The target is a WSC domain-containing protein from the sea slug Elysia marginata, and the sequence used may be a single domain of it. The site spans its N-terminal strand and the neighbouring loops and helix, mixing hydrophobic and acidic side chains.

Target sequence: MALWMGCYHSTGDADVFPNTGMVNLRSQIDWNLWKRVGHGEDIIKKCGEEALKKGVHNFGVEFYGECYFGNSPDYSQREVQTSDGCDQHCKWDVGGPDTMVIYNLVWDDRRKTQ

Starting nanobody: QVQLVESGGGSVQPGESLRLSCQASGRDFDMLIMAWYRQAPGKQRELVARIGVPGVITYGDSAWGRFTISRDNTRNTVYLQMTSLNVEDTAVYYCNGELKVFYFGFLTDEYWGRGTQVTVSS

The predicted pose of the binder on its target:
Amino acid sequence: MALWMGCYHSTGDADVFPNTGMVNLRSQIDWNLWKRVGHGEDIIKKCGEEALKKGVHNFGVEFYGECYFGNSPDYSQREVQTSDGCDQHCKWDVGGPDTMVIYNLVWDDRRKTQ
Amino acid sequence: QVQLVESGGGSVQPGESLRLSCQASGRDFDMLIMAWYRQAPGKQRELVARIGVPGVITYGDSAWGRFTISRDNTRNTVYLQMTSLNVEDTAVYYCNGELKVFYFGFLTDEYWGRGTQVTVSS
């Protein structure tokens, strides 16, 4: 289960996930799926699976399909400000060219125990 | 299920301060995106302030640097400190909680309090 942690500016060499290798999944994006469901669902799933393989609790998705990984993302006060429903920066719940959406992998057996 | 109960509303004069509280009951408070919205008569509901799971804060335009949101996860409580109140701040203030997760697709649960009235008048 991946908890949505917000949309953040990540312009340049942002250090949200320092010292981690990026996994580029942009060539695997199913744009028709995104249009149908409204989220980058396939990429979020694949980035989350890769984070599990790496044994880390957090991943970020930048530029629609560039995945970053770690356990201590830097949430330095750069959250993209949403105003009255007109935010296009993280439209698909993944980051765009200059933004990242951060996810936290959580185990919640209270929701899975049956 | 999460239930949200606001308190601290009331009538004050322009320039005065109020502190609103929102007590959450149920599980998962530390996983909720918490927010305050307000609705004045004849207006649409608008964001006042939002505090995310990692504690990152966004203020709506109406807050004008006068309002401060905070949360205490050990008490399952979110606060709105309002200062320098004016007549345009008269509204019902609502506590909002959102759980936003990906688990075989996106799942979003949203919880609303019943609101607390804030009235600013001389």

All structures and binding outcomes here are computed predictions, and none comes from an assay. Residues are numbered sequentially along each chain, without an antibody numbering scheme. Each candidate is built on and compared with the template, the best design so far.

## Candidate 1

F106I, in CDR3, ranks higher and becomes the template. The binder's Phe106 lies against target His39, Ile44, Asp93 and Tyr103, whereas isoleucine meets only His39 and Asp93. Fewer contacts do not explain a gain, though the smaller side chain may fit more easily.

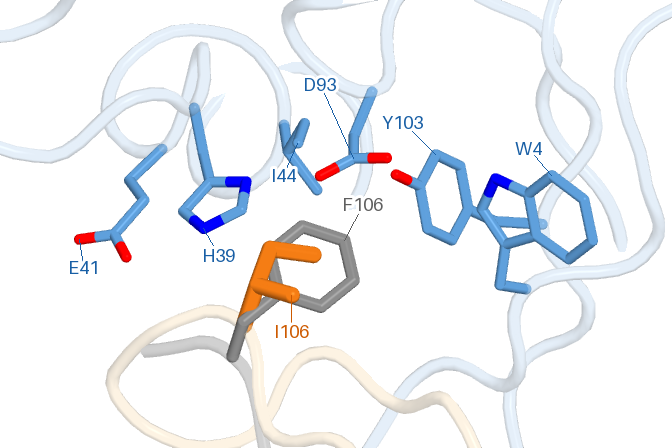
F106I near target His39, Ile44 and Asp93, with the old side chain gray, the new one orange and target residues blue. Here and below, any dashes link polar atoms that lie close in one sampled model; the text counts only contacts that most of the models share.

## Candidate 2

I33W/K100Y/G105L ranks far lower, and no reliable binding geometry emerges. In the template, the binder's Ile33 and Lys100 both rest on target Trp4, and Lys100 forms a salt bridge with target Asp93. Two large rings may crowd Trp4, and tyrosine cannot supply the charge.

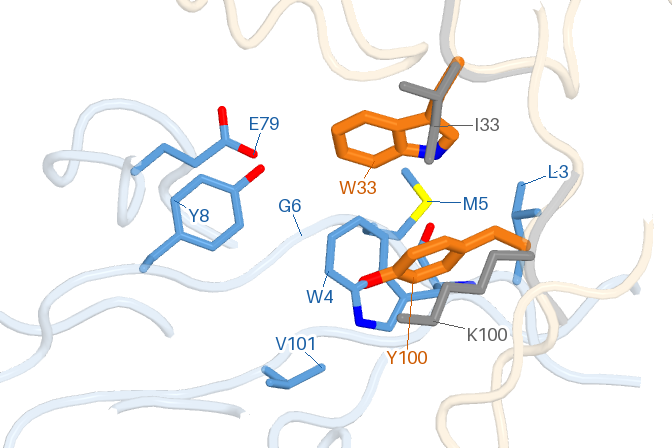
K100Y and I33W, laid onto the earlier design's pose, near target Trp4 and Met5.

## Candidate 3

The predicted effect of T58N/K100R/F102L/G105S is negative. The binder's Arg100 keeps the salt bridge, Leu102 keeps the phenylalanine's partners, and Asn58 adds a hydrogen bond to target Gln81. Binder Val53 loses target Leu3, but the contacts single out no responsible swap.

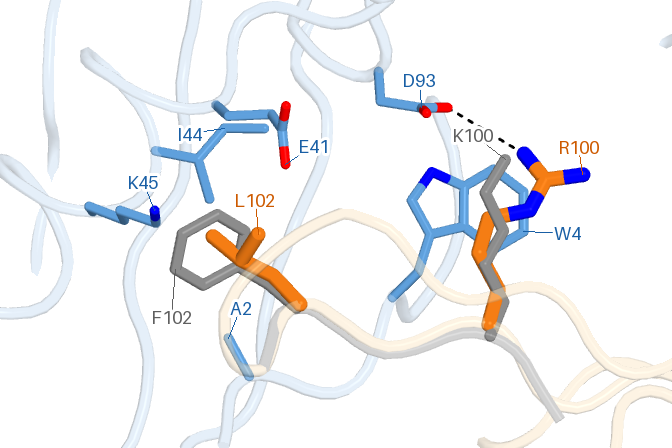
F102L and K100R near target Trp4, Ile44 and Asp93.

## Candidate 4

K100F alone is computed to be strongly unfavorable, leaving the nanobody's placement uncertain. Phenylalanine could in principle keep the lysine's backbone hydrogen bond to target Trp4, but cannot pair with target Asp93. The position therefore seems to need a flexible, positive side chain.

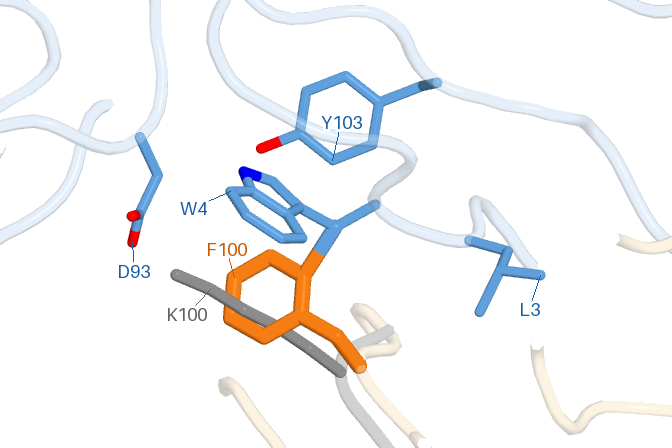
K100F near target Trp4 and Asp93.

## Candidate 5

M31Y/P54F/F102Y ranks much lower, again without a dependable pose. The swaps enlarge three binder residues: Met31 on target Leu3, Pro54 on target Met5 and Tyr75, and Phe102 on the target helix at Glu41, Ile44 and Lys45. Any of them could disturb the fit.

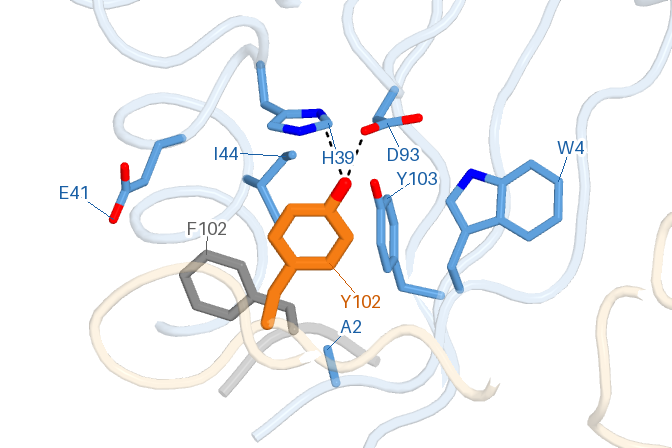
F102Y near target His39, Glu41 and Ile44.

## Candidate 6

With I33L/T58S/F102Y, the modelled interaction gets much weaker. The binder's Leu33 only grazes target Trp4, and Ser58 keeps a hydrogen bond to target Glu79 but loses Gln81. Binder Tyr102 retains the phenylalanine's contacts, so any cost of its hydroxyl is not apparent from them.

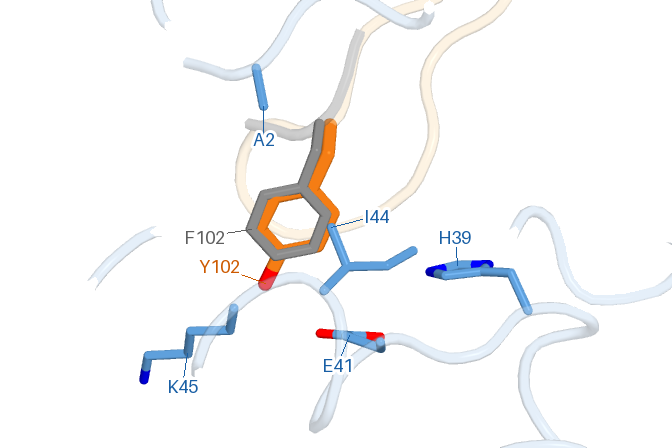
F102Y near target Glu41, Ile44 and Lys45.

## Candidate 7

D28L/V101G/I106Y leaves the ranking about level, and the template stays. Binder position 28 has no stable contact before or after. Glycine gives up the packing of binder Val101 on target Met1 and Leu3, and Tyr106 keeps target His39 but loses Asp93. Binder Leu99 and Leu107 now reach Met1, which may compensate.

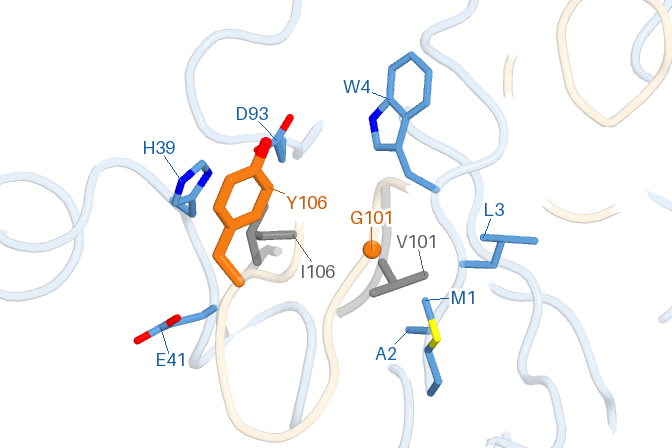
I106Y and V101G near target Met1, Leu3 and His39.

## Candidate 8

T58V/F102Y/G105N/I106Q has a large negative predicted effect. The binder's Val58 loses the hydrogen bond to target Glu79, and Gln106 makes no lasting contact. Binder Tyr102 leaves target Glu41 and Lys45 for His39, Asp93 and Tyr103. Its new hydrogen bond to Asp93 apparently cannot offset the losses.

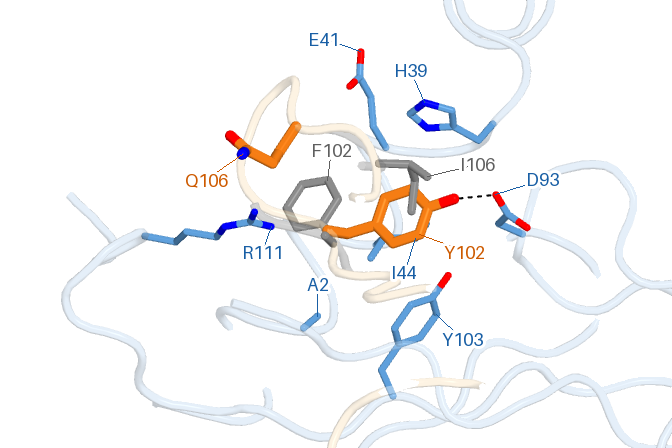
F102Y and I106Q near target His39, Ile44 and Asp93.

## Candidate 9

D28N/G52L/G105R is computed to be favorable, and all three swaps are carried forward. In CDR2, Leu52 packs on target Glu79 where glycine made no stable contact, while binder Val56 loses that partner. Binder Asn28 stays free and Arg105 only brushes target Glu41. Leucine is a plausible contributor, although the shift toward positive charge may also suit this acidic site.

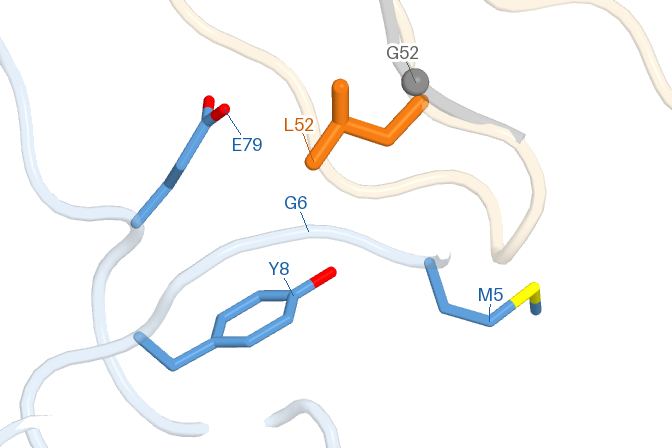
G52L near target Met5, Tyr8 and Glu79.

## Candidate 10

L52Y/V53W/K100Y/D109L ranks far below the new template and yields no trustworthy pose. Bulky rings replace the binder's Leu52, beside target Glu79, and Val53, on target Leu3 and Met5. Binder Lys100 is also lost, which by analogy with K100F may be explanation enough.

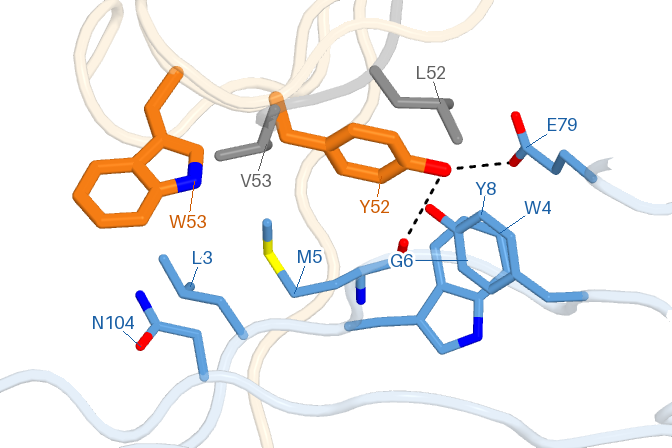
L52Y and V53W near target Leu3, Met5 and Glu79.

## Candidate 11

The single swap L52I is strongly unfavorable in the prediction. Isoleucine moves from target Glu79 to Met5, while binder Val53 and Pro54 both lose Met5 and Val53 also loses Leu3. Since the two side chains are isomers, branching close to the backbone probably unsettles CDR2.

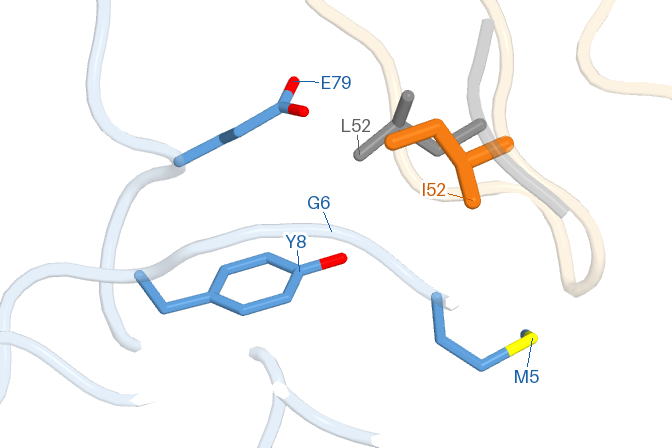
L52I near target Met5 and Glu79.

## Candidate 12

N28A/I33V/L52F makes little predicted difference and is not retained. The binder's Val33 still meets target Trp4, and Phe52 trades target Glu79 for Trp4, Met5 and Gly6. Other binder residues gain and lose contacts, apparently in balance. Position 52 can thus accept a ring, at least alongside these swaps.

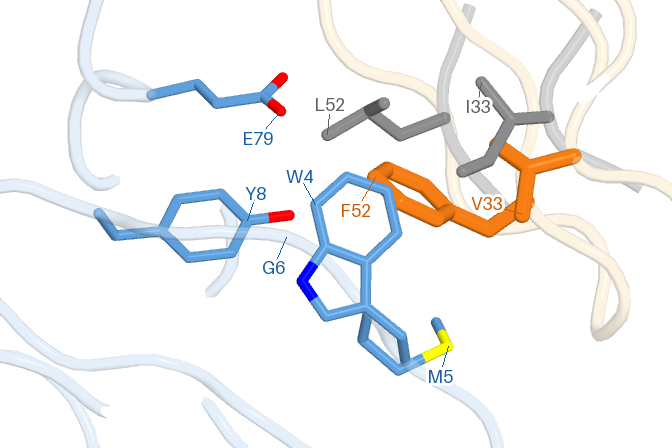
L52F and I33V near target Trp4, Met5 and Gly6.

## Candidate 13

For V101A/F102L/Y103E/F104L, the ranking falls sharply and the pose is unresolved. These consecutive CDR3 swaps shrink the hydrophobic surface facing target Met1, Leu3 and the helix around Ile44. They also bring a negative charge near target Glu41, but the effects cannot be separated.

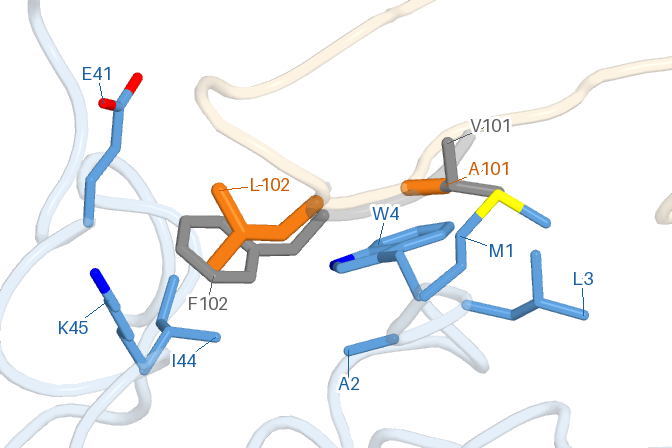
F102L and V101A near target Met1, Leu3 and Ile44.

## Candidate 14

The modelled interaction weakens greatly with M31L/T58I/V101I/Y111H. The binder's Leu31 scarcely reaches target Leu3, and Ile58 loses both the hydrogen bond to target Glu79 and the contact with Gln81. Binder Ile101 keeps the valine's partners and His111 remains free, so the cost may lie in CDR1 and CDR2.

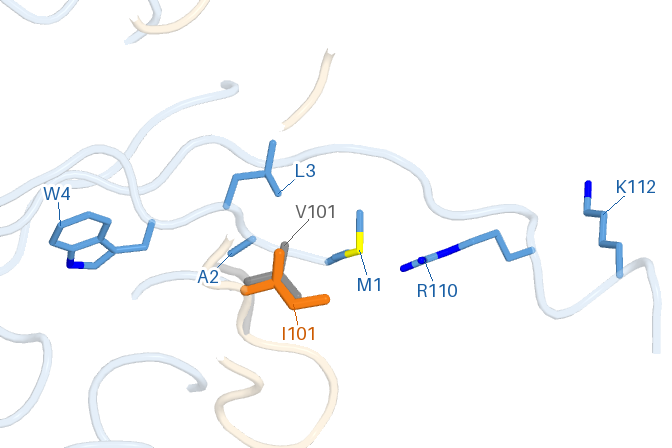
V101I near target Met1 and Leu3.

## Candidate 15

R27H/D30S/M31F/L107I ranks higher and becomes the template. Binder Met31 touches only target Leu3, whereas phenylalanine covers Met1, Leu3 and Val106, a hydrophobic patch suited to a ring. Binder Asn28 and Thr58 gain hydrogen bonds to target Asp108 and Gln81, respectively. The other three swapped residues make no stable contact, so Phe31 is the likeliest contributor, although it is not tested alone.

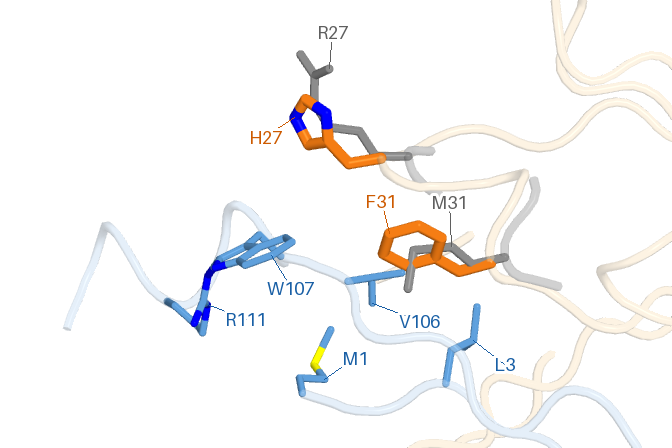
M31F and R27H near target Met1, Leu3 and Val106.

## Candidate 16

I106P has a negative predicted effect. In this template, the binder's Ile106 packs on target His39, Ile44 and Asp93 and makes a backbone hydrogen bond to Glu41. Proline keeps only His39, perhaps because its ring restricts the backbone and removes the amide hydrogen.

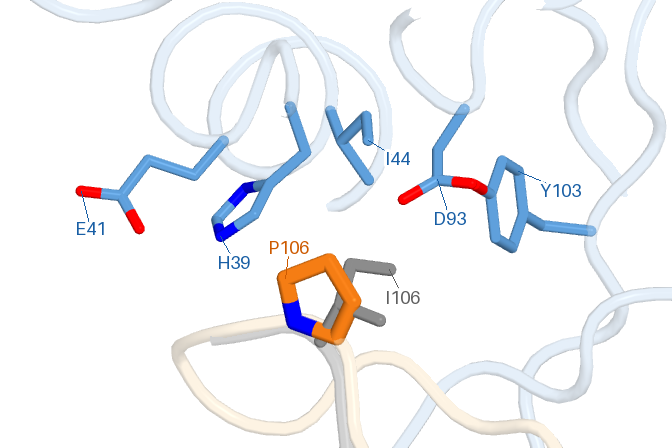
I106P near target His39, Glu41 and Ile44.

## Candidate 17

Y103M ranks about the same, and the template is unchanged. Methionine preserves the binder tyrosine's contact with target Met1 but loses target Arg111, suggesting that the latter contributes little.

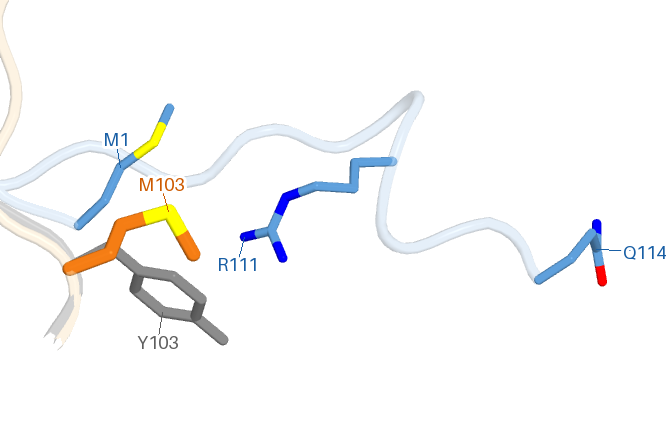
Y103M near target Met1 and Arg111.

## What the predictions favor

The best design is candidate 15, which carries R27H/D28N/D30S/M31F/G52L/G105R/F106I/L107I. It ranks far above the starting nanobody, and its interface is predicted with confidence.

Final sequence: QVQLVESGGGSVQPGESLRLSCQASGHNFSFLIMAWYRQAPGKQRELVARILVPGVITYGDSAWGRFTISRDNTRNTVYLQMTSLNVEDTAVYYCNGELKVFYFRIITDEYWGRGTQVTVSS

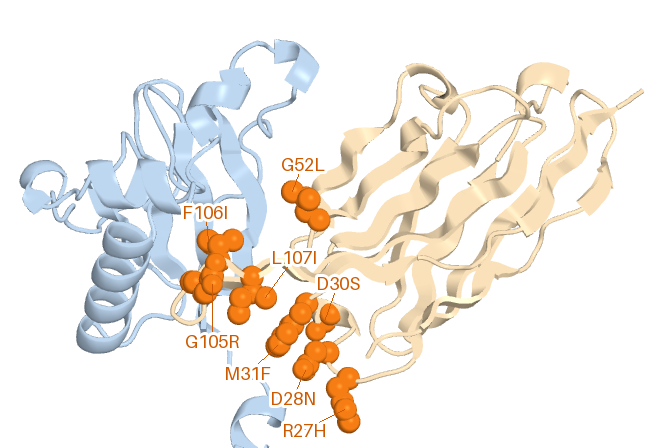
The whole final complex, with the target pale blue, the binder pale orange and side chains that differ from the start as orange spheres.

The predictions favor a CDR3 that follows the target's N-terminal strand, with backbone hydrogen bonds from binder Lys100 to target Trp4 and from binder Phe102 to target Ala2. Lys100 also pairs with target Asp93, and every aromatic replacement accompanies loss of a reliable pose. Phe102 covers the target helix, and candidates carrying tyrosine or leucine there all rank lower, though always with other swaps. At binder position 106, isoleucine is preferred to phenylalanine or proline, while positions 101 and 103 appear more tolerant.

In CDR1, the models favor phenylalanine at 31 over the target's hydrophobic patch and a compact branched residue at 33 against target Trp4. In CDR2, they favor leucine at 52, with Val53 and Pro54 on target Met5, and Arg50 and Thr58 as polar partners for target Glu79. The swaps most clearly to avoid are those that cost heavily on their own: isoleucine at binder position 52, and an uncharged ring in place of binder Lys100.